Biochemist: The target is archaeal ribonuclease P protein component 4: MSYTEDLAKQRIEILMEKAEEIFDEDPERSHRYARLAWRIKLKTRVKFPKKWKRRFCRKCKIFLVPNKTCRIRLNNSKVTITCLNCGKIKRIPI

The starting nanobody, numbered sequentially, is: EVQLVESGGRLVRTGGSLRLSCAASGRYSFSLVIGWFRQAPGKEREVVAAINWNSGDTWHADFVKGRFTISRDNAKNTVYLQMNSLKPEDTAVYYCAAGDIGFNEASERYWGQGTQVTVSS

A model of the two together, with the target as the first chain:
């Protein structure tokens, strides 16, 4: 792992943590932090952390917060995640 | 950040009942799916039941349907697993886990330490 990749991953982690922290106070800033993190990923071509990639809608570029910007359902042994801004659906195992 | 503490595991006889508790503390608002898992000796950990904290939606594995019920108490920040009609096959360490979205990437979940349930013949 190169020094540059490590720094990019650290910045992504920090920005996504900030996005979560500020969401209740300022949702638009939350979305901006998440978009900045994604721009770093695109620029540096590092792999986006798995725990955070399910918290960002790649279609409409918003931070996903359950029951606020996305809906979570439990059915058919799956967790179904629906972006409430654009309708995109992800399904993952329970 | 999020700490989970299981309690209530003990020895019970076949046909008996038991309620497990999972008390959560810390910043709980970002964890939306809480689940019970179990691991018997020599077996892989398996999901038993799950609850969406905010909506109250529940899911139960087929091998426990009609016998186990997951529920929650918002005021106490606690998730329960009511276990009825217990069988020796239910003997395991029971764990609760919480994650932002989904349960299948263990490194991204907050896990309790486990509570032992033993069902005797």
């Amino acid at each position: 792992m190169s020094y540059t990749e490590d720094l990019a991953k650290q910045r992504i982690e920090i920005l996504m943590e900030k996005a979560e922290e500020i969401f209740d106070e300022d949702p638009e800033r939350s979305h901006r932090y998440a978009r900045l993190a994604w721009r770093i990923k695109l620029k540096t071509r590092v792999k986006f952390p798995k725990k955070w990639k399910r918290r960002f809608c790649r279609k409409c570029k918003i931070f996903l917060v359950p029951n606020k910007t996305c809906r979570i359902r439990l059915n058919n042994s799956k967790v179904t995640i629906t972006c409430l801004n654009c309708g995109k659906i992800k399904r993952i195992p329970i | 950040e999020v700490q989970l503490v299981e309690s209530g595991g003990r020895l019970v006889r076949t046909g008996g009942s038991l309620r497990l508790s999972c008390a959560a503390s810390g910043r709980y608002s970002f964890s939306l799916v809480i689940g019970w898992f179990r691991q018997a000796p020599g077996k892989e950990r398996e999901v038993v039941a799950a609850i969406n904290w905010n909506s109250g939606d529940t899911w139960h594995a087929d091998f426990v349907k009609g016998r186990f019920t997951i529920s929650r108490d918002n005021a106490k920040n606690t998730v329960y697993l009511q276990m009825n009609s217990l069988k020796p096959e239910d003997t395991a360490v029971y764990y609760c886990a919480a994650g932002d979205i989904g349960f299948n990437e263990a490194s991204e979940r907050y896990w309790g330490q486990g509570t032992q349930v033993t069902v005797s013949s």

Structural biologist: Every structure is computed, and every effect comes from comparing predictions rather than from measurement.

Biochemist: True or false: with Asp57→Ile and Glu105→Gln, the binder holds the target less tightly.

Structural biologist: True, far less tightly, as predicted. Originally, Asp57 in CDR2 grazes target Arg73 and Leu74, while Glu105 in CDR3 rests against target Lys50. Removing negative charges near basic residues may hurt, but the variant cannot be placed reliably. The start remains the parent sequence.

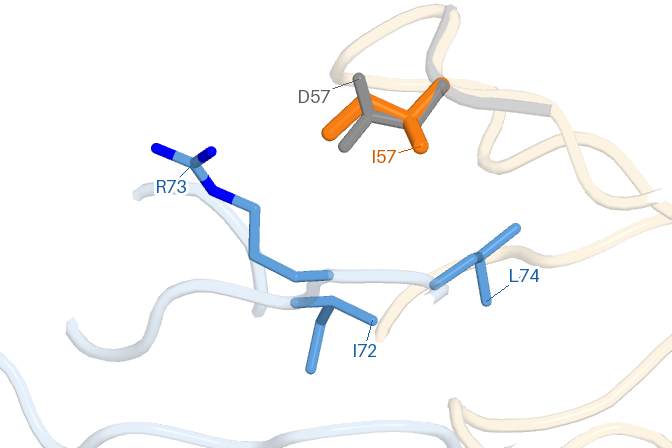
Asp57→Ile overlaid on the parent's pose near target Arg73 and Leu74, with the old side chain gray, the new orange and target residues blue. The close-ups each come from a single predicted structure, whose polar contacts are dashed; the discussion ignores those that don't recur across predictions.

Biochemist: Tell me what Leu32→His, Val33→Leu, Asn52→Ser and Glu108→Val do to affinity.

Structural biologist: They raise predicted affinity. In CDR1, His32 keeps target Pro66, adds Ile72 and hydrogen-bonds to Asn67. The longer Leu33 reaches beyond target Leu74 to Ile72 and Val79, and binder Asp57 gains a salt bridge with target Arg73. These gains may outweigh two losses: position 52's hydrogen bond to the target's Ile72 backbone, and position 108's salt bridge with target Arg54. All four substitutions enter the parent sequence.

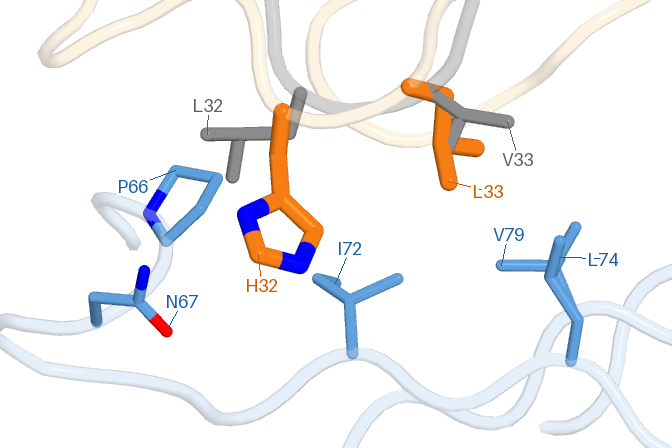
Val33→Leu and Leu32→His with target Pro66, Asn67, Ile72, Leu74 and Val79.

Biochemist: Do Ser29→Arg, Phe30→Leu, Leu33→Val and Ile51→Leu compromise recognition?

Structural biologist: Yes, modelled recognition suffers. Binder position 33 loses target Ile72, position 30 loses target Val65, and His32 drops its hydrogen bond. Smaller side chains probably cover this hydrophobic surface less well, though no substitution is isolated.

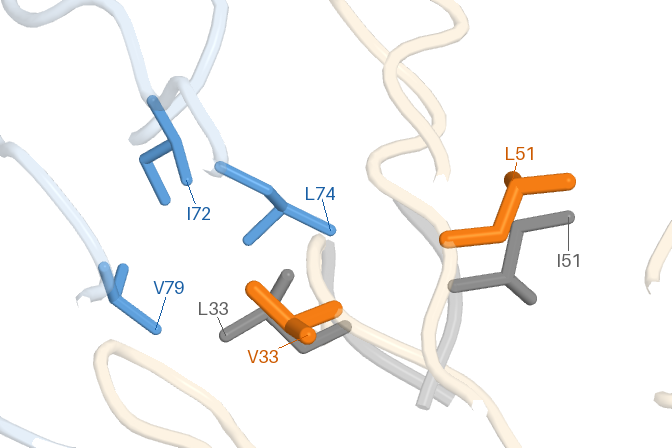
Leu33→Val and Ile51→Leu with target Ile72, Leu74 and Val79.

Biochemist: Is combining Ser29→Asp, Ser52→Gly and Asn54→Ser harmful or helpful?

Structural biologist: Neither, the prediction suggests, so the parent sequence stays. Binder Ser54 preserves asparagine's hydrogen bond to target Asn67, and position 52 had little contact to lose. Binder Asp29 sits near the like-charged target Asp24 without evident net cost.

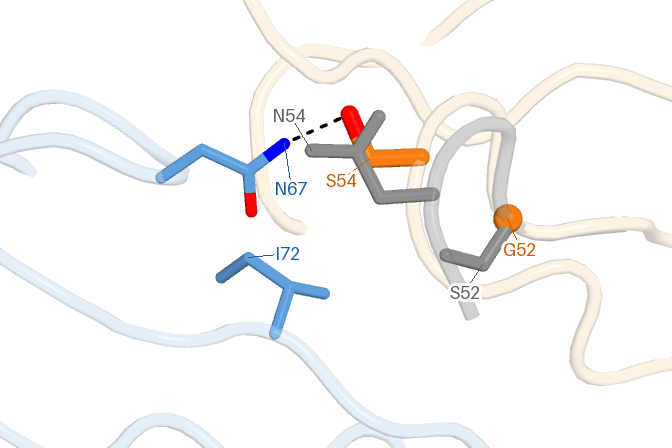
Asn54→Ser and Ser52→Gly with target Asn67 and Ile72.

Biochemist: Explain what Phe30→Tyr, Asn54→His, Asp57→Ser and Ile101→Pro do to binding.

Structural biologist: They greatly impair predicted binding, leaving no dependable pose. In the parent sequence, Ile101 in CDR3 nestles among target Arg54, Arg55, Ile72 and Ile81. Proline could distort that loop, while serine removes the charge behind Asp57's salt bridge.

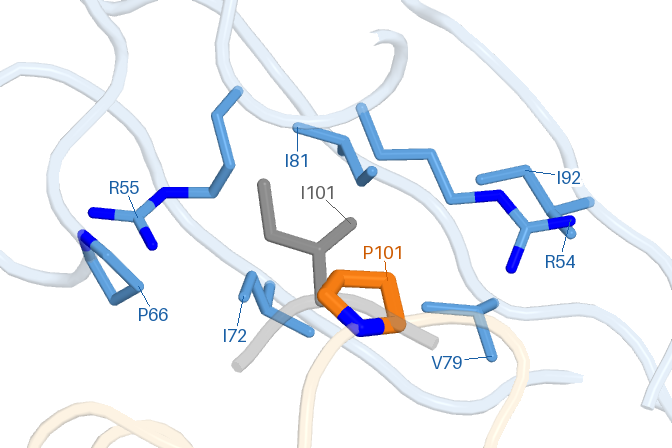
Ile101→Pro with target Arg54, Arg55, Ile72 and Ile81.

Biochemist: True or false: the Ile51→Phe, Ser107→Gln variant binds less tightly than the parent sequence.

Structural biologist: False; computed binding is roughly equal, and neither is kept. Before and after, position 51 only brushes target Leu74 and position 107 only brushes target Arg54, with glutamine also skimming Ile92. Such marginal contact may explain the tolerance.

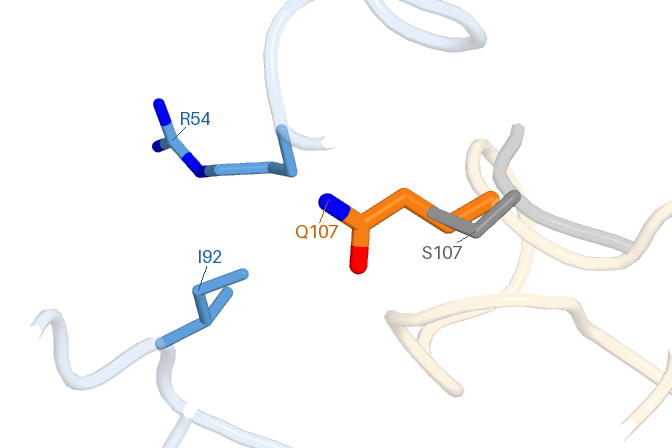
Ser107→Gln with target Arg54 and Ile92.

Biochemist: Tell me what Ile51→Leu with Asp100→Asn does to affinity.

Structural biologist: It lowers predicted affinity. Neutral Asn100 still lies against target Arg55 but loses aspartate's salt bridge. That seems the likelier cause, since position 51 stays peripheral, although binder His32 also loses its hydrogen bond.

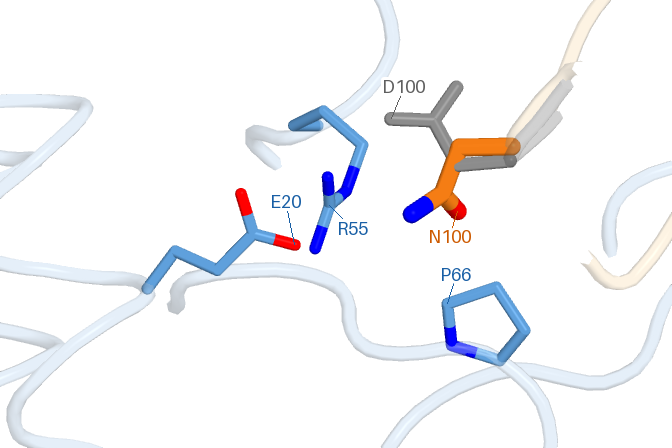
Asp100→Asn with target Glu20, Arg55 and Pro66.

Biochemist: Do Ser29→Val, His32→Ile, Asp57→Ile and Arg109→Trp compromise recognition?

Structural biologist: Yes, severely, in the prediction. The parent sequence pairs His32 with target Asn67, Asp57 with target Arg73, and Arg109 with target Glu20. Hydrophobic replacements presumably forfeit those polar links, though their own contacts are unresolved.

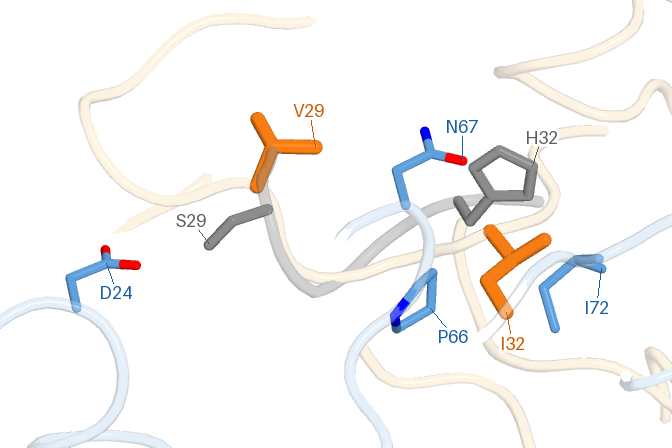
His32→Ile and Ser29→Val on the parent's pose, near target Asp24, Pro66 and Asn67.

Biochemist: Are Ser29→Val, Phe30→Gln, Asp57→Met and Trp59→Phe harmful or helpful?

Structural biologist: Very harmful, apparently, with no convincing complex predicted. Binder Trp59 normally lies against target Ile94 and hydrogen-bonds to Ser77. Phenylalanine lacks the ring nitrogen for that bond, and methionine cannot replace Asp57's charge; both may contribute.

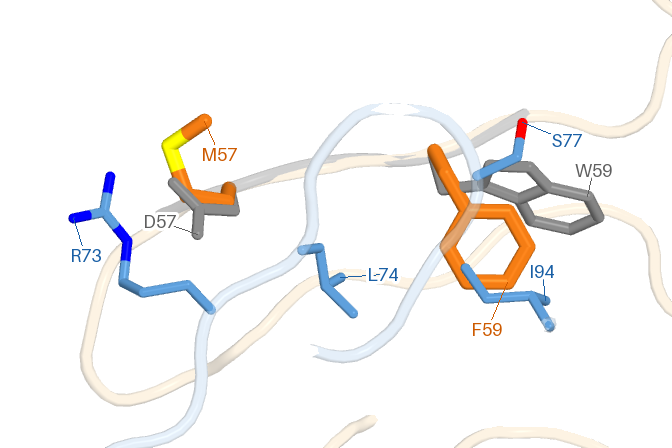
Asp57→Met and Trp59→Phe on the parent's pose, near target Arg73, Ser77 and Ile94.

Biochemist: Explain what Gly99→Leu and Gly102→Asp do to binding.

Structural biologist: They enhance modelled binding. Neither glycine made consistent contact, nor does Leu99, but Asp102 forms a salt bridge with target Arg54. Packing also shifts: binder Phe103 picks up target Val79 as binder Leu33 releases it. An acid plausibly suits this basic patch, though replacing glycines may also stiffen CDR3. Both join the parent sequence.

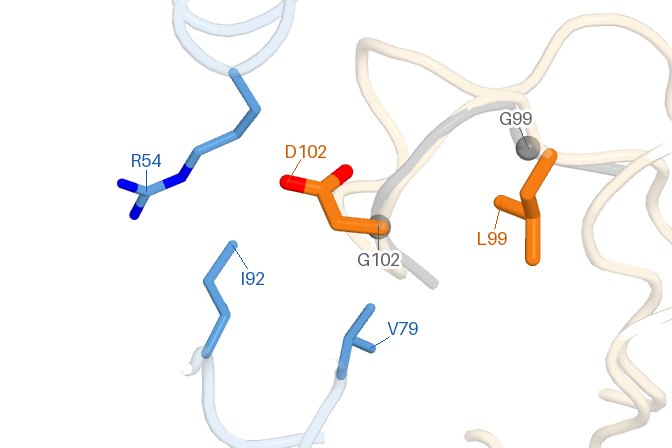
Gly102→Asp and Gly99→Leu with target Arg54, Val79 and Ile92.

Biochemist: True or false: Ser31→Thr, Leu33→Ile, Ser55→Tyr and Asp57→Arg loosen binding.

Structural biologist: True, and the predicted loss is large. Binder Ser55 and Asp57 both lay against target Arg73. Arginine at 57 could turn attraction into repulsion, and tyrosine could crowd the site, but there is no trustworthy pose to check.

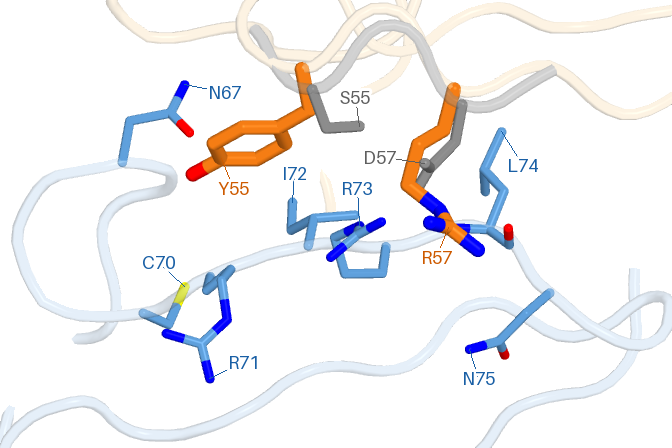
Asp57→Arg and Ser55→Tyr on the parent's pose, near target Arg73 and Leu74.

Biochemist: Tell me how Ser31→Tyr, Leu33→Tyr, Asn54→Gln and Asp57→Tyr affect affinity.

Structural biologist: Expected affinity falls sharply, and placement becomes uncertain. Binder Asn54 and the Ser31 backbone hydrogen-bonded to target Asn67, while Leu33 and Asp57 met target Leu74. Three tyrosines may be too bulky here, and the charge at 57 is gone.

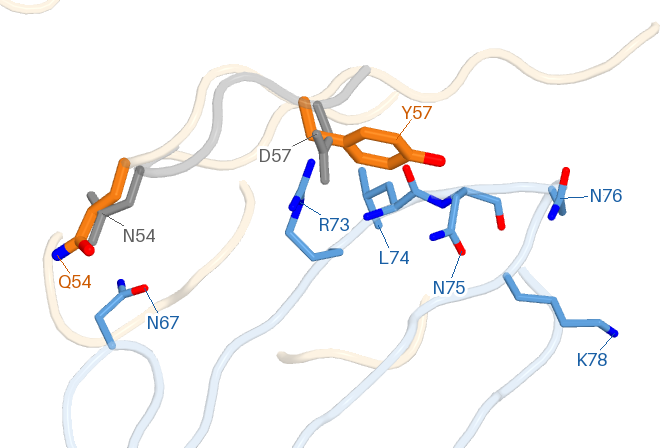
Asp57→Tyr and Asn54→Gln on the parent's pose, near target Asn67, Arg73 and Leu74.

Biochemist: Does the step with Ser29→Asn, Ser52→Asn and Thr58→Ile compromise recognition?

Structural biologist: No, predicted recognition improves. Asn52, the starting residue, keeps serine's contact with target Leu74 and restores the hydrogen bond to the target's Ile72 backbone. The amide's longer reach is a plausible reason, since positions 29 and 58 make no lasting contact before or after, but it is not tested alone. All three enter the parent sequence.

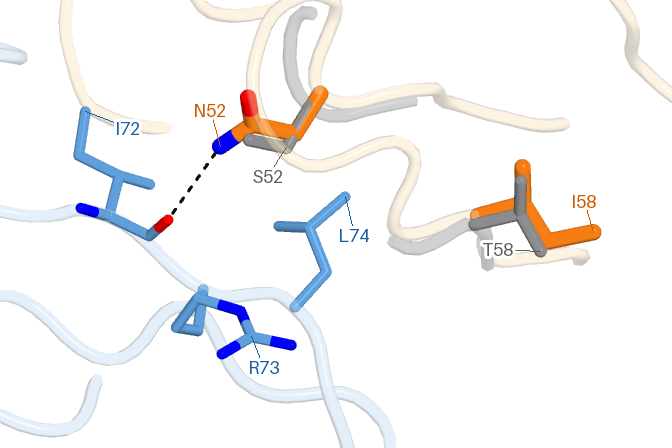
Ser52→Asn and Thr58→Ile with target Ile72, Arg73 and Leu74.

Biochemist: Are His32→Phe, Leu33→Ile, Asn104→Gln and Ser107→Tyr harmful or helpful?

Structural biologist: Harmful, by the prediction. Position 32 loses target Pro66, position 33 loses target Ile72, and binder Ile101 leaves target Arg55. Tyr107 adds contact with target Lys50, apparently too little compensation. Like valine, isoleucine branches near the backbone and may lack leucine's reach at 33.

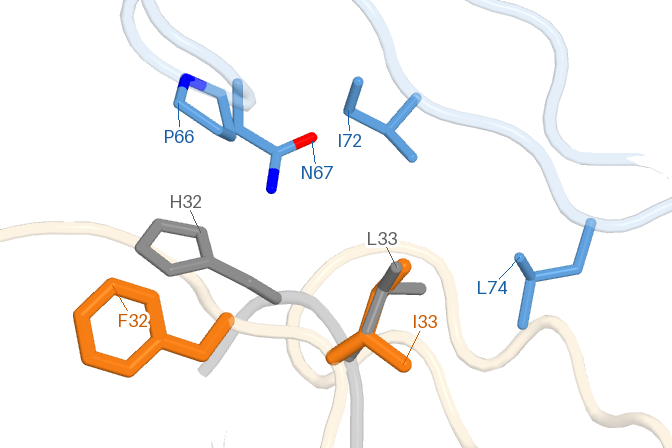
Leu33→Ile and His32→Phe with target Pro66, Ile72 and Leu74.

Biochemist: Explain what His32→Tyr, Asp57→Ser and Asn104→Phe do to binding.

Structural biologist: They badly impair computed binding, and no clear arrangement emerges. Binder Asn104 only skimmed target Lys50, so I suspect losing Asp57's salt bridge matters more, though either new aromatic ring could also interfere.

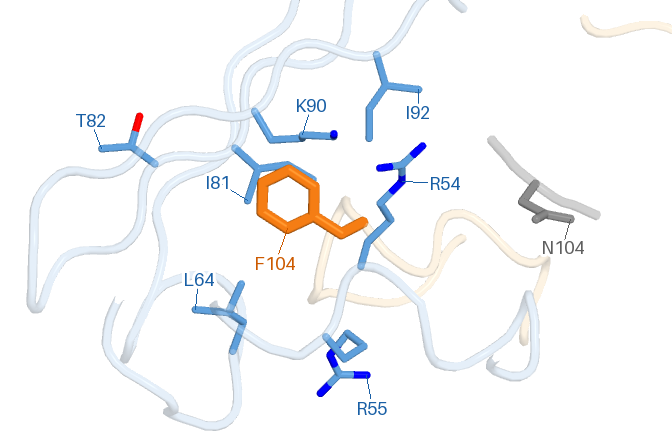
Asn104→Phe on the parent's pose, near target Arg54, Arg55, Ile81 and Ile92.

Biochemist: True or false: Asp100→Arg, Ile101→Val, Asp102→Gly and Arg109→Lys weaken binding.

Structural biologist: True, predicted binding is far weaker. Binder Asp100 and Asp102 paired with target Arg55 and Arg54, flanking the well-packed Ile101. Reversing one charge, deleting the other and shortening the isoleucine probably dismantles that arrangement, although the new contacts cannot be assigned.

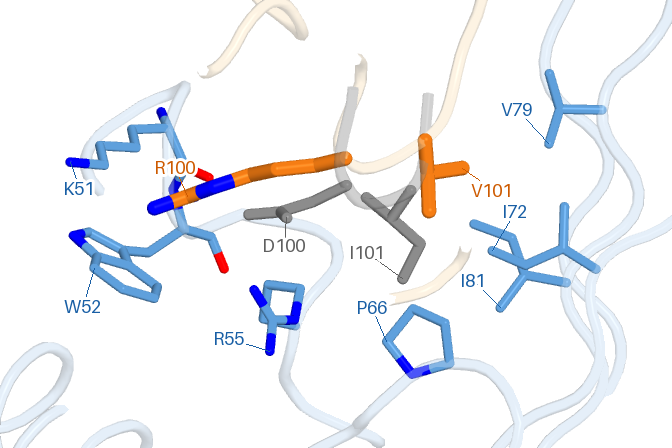
Ile101→Val and Asp100→Arg on the parent's pose, near target Arg55, Ile72 and Ile81.

Biochemist: Tell me what His32→Ser, Leu33→Tyr, Ser55→Tyr and Trp59→Thr do to affinity.

Structural biologist: They lower modelled affinity steeply, with no settled pose. Shrinking His32 and Trp59 would surrender packing against target Pro66 and Ile94, while the tyrosines might crowd the target strand around Ile72. Keeping binder Asp57 is evidently not sufficient.

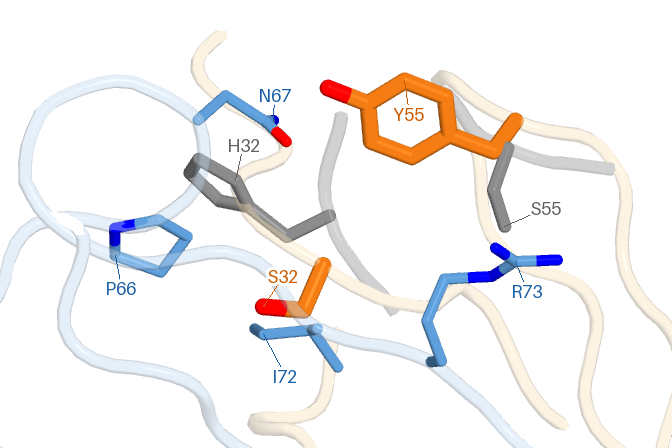
Ser55→Tyr and His32→Ser on the parent's pose, near target Pro66, Ile72 and Arg73.

Biochemist: Do Ile51→Val, Asp57→Leu and Phe103→Trp compromise recognition?

Structural biologist: Yes, predicted recognition deteriorates greatly. Binder Phe103 fitted against target Leu74, Val79 and Ile94, where tryptophan may be too large. Leucine resembles Asp57 in shape but lacks its charge. Without a reliable structure, both explanations are tentative.

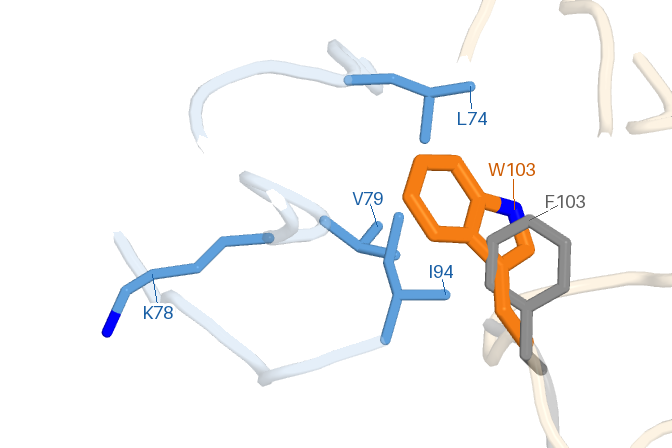
Phe103→Trp on the parent's pose, near target Leu74, Val79 and Ile94.

Biochemist: Are His32→Tyr, Ala50→Met, Asp57→Tyr and Ala106→Gln harmful or helpful?

Structural biologist: Very harmful, judging by the prediction, which yields no credible pose. Both alanines made only glancing contact, though methionine might crowd target Leu74. Losing Asp57's salt bridge and its hydrogen bond to the target's Leu74 backbone seems the likelier cause.

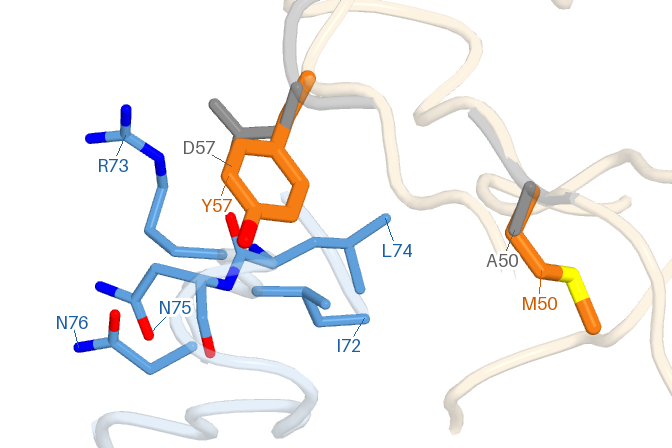
Asp57→Tyr and Ala50→Met on the parent's pose, near target Arg73 and Leu74.

Biochemist: Which design ranks best overall?

Structural biologist: The one carrying Ser29→Asn, Leu32→His, Val33→Leu, Thr58→Ile, Gly99→Leu, Gly102→Asp and Glu108→Val. It is predicted to bind far better than the start, with moderate confidence in its interface: EVQLVESGGRLVRTGGSLRLSCAASGRYNFSHLIGWFRQAPGKEREVVAAINWNSGDIWHADFVKGRFTISRDNAKNTVYLQMNSLKPEDTAVYYCAALDIDFNEASVRYWGQGTQVTVSS

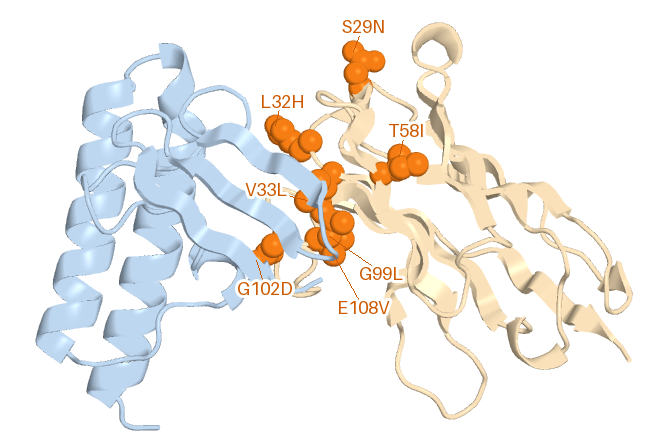
The final complex, target pale blue and binder pale orange, with side chains that differ from the start as orange spheres.

Biochemist: What does this target want from a binder?

Structural biologist: The predictions favor hydrophobic cover for the target's strands and nearby loops: Leu33 on target Ile72 and Leu74, Ile101 on target Ile72 and Ile81, Phe103 on target Val79, and Trp59 on target Ile94. Around these, they favor complementary charges, with binder Asp57, Asp100 and Asp102 facing target Arg73, Arg55 and Arg54, and binder Arg109 facing target Glu20. Asparagines at binder positions 52 and 54 supply hydrogen bonds, and His32 covers target Pro66.

They disfavor removing those acids, placing valine, isoleucine or tyrosine at 33, and resizing the main packing residues. Every step replacing Asp57 fares far worse, whereas peripheral binder positions 29, 51 and 107 tolerate some variety. Since substitutions always come in groups, each individual preference remains an inference.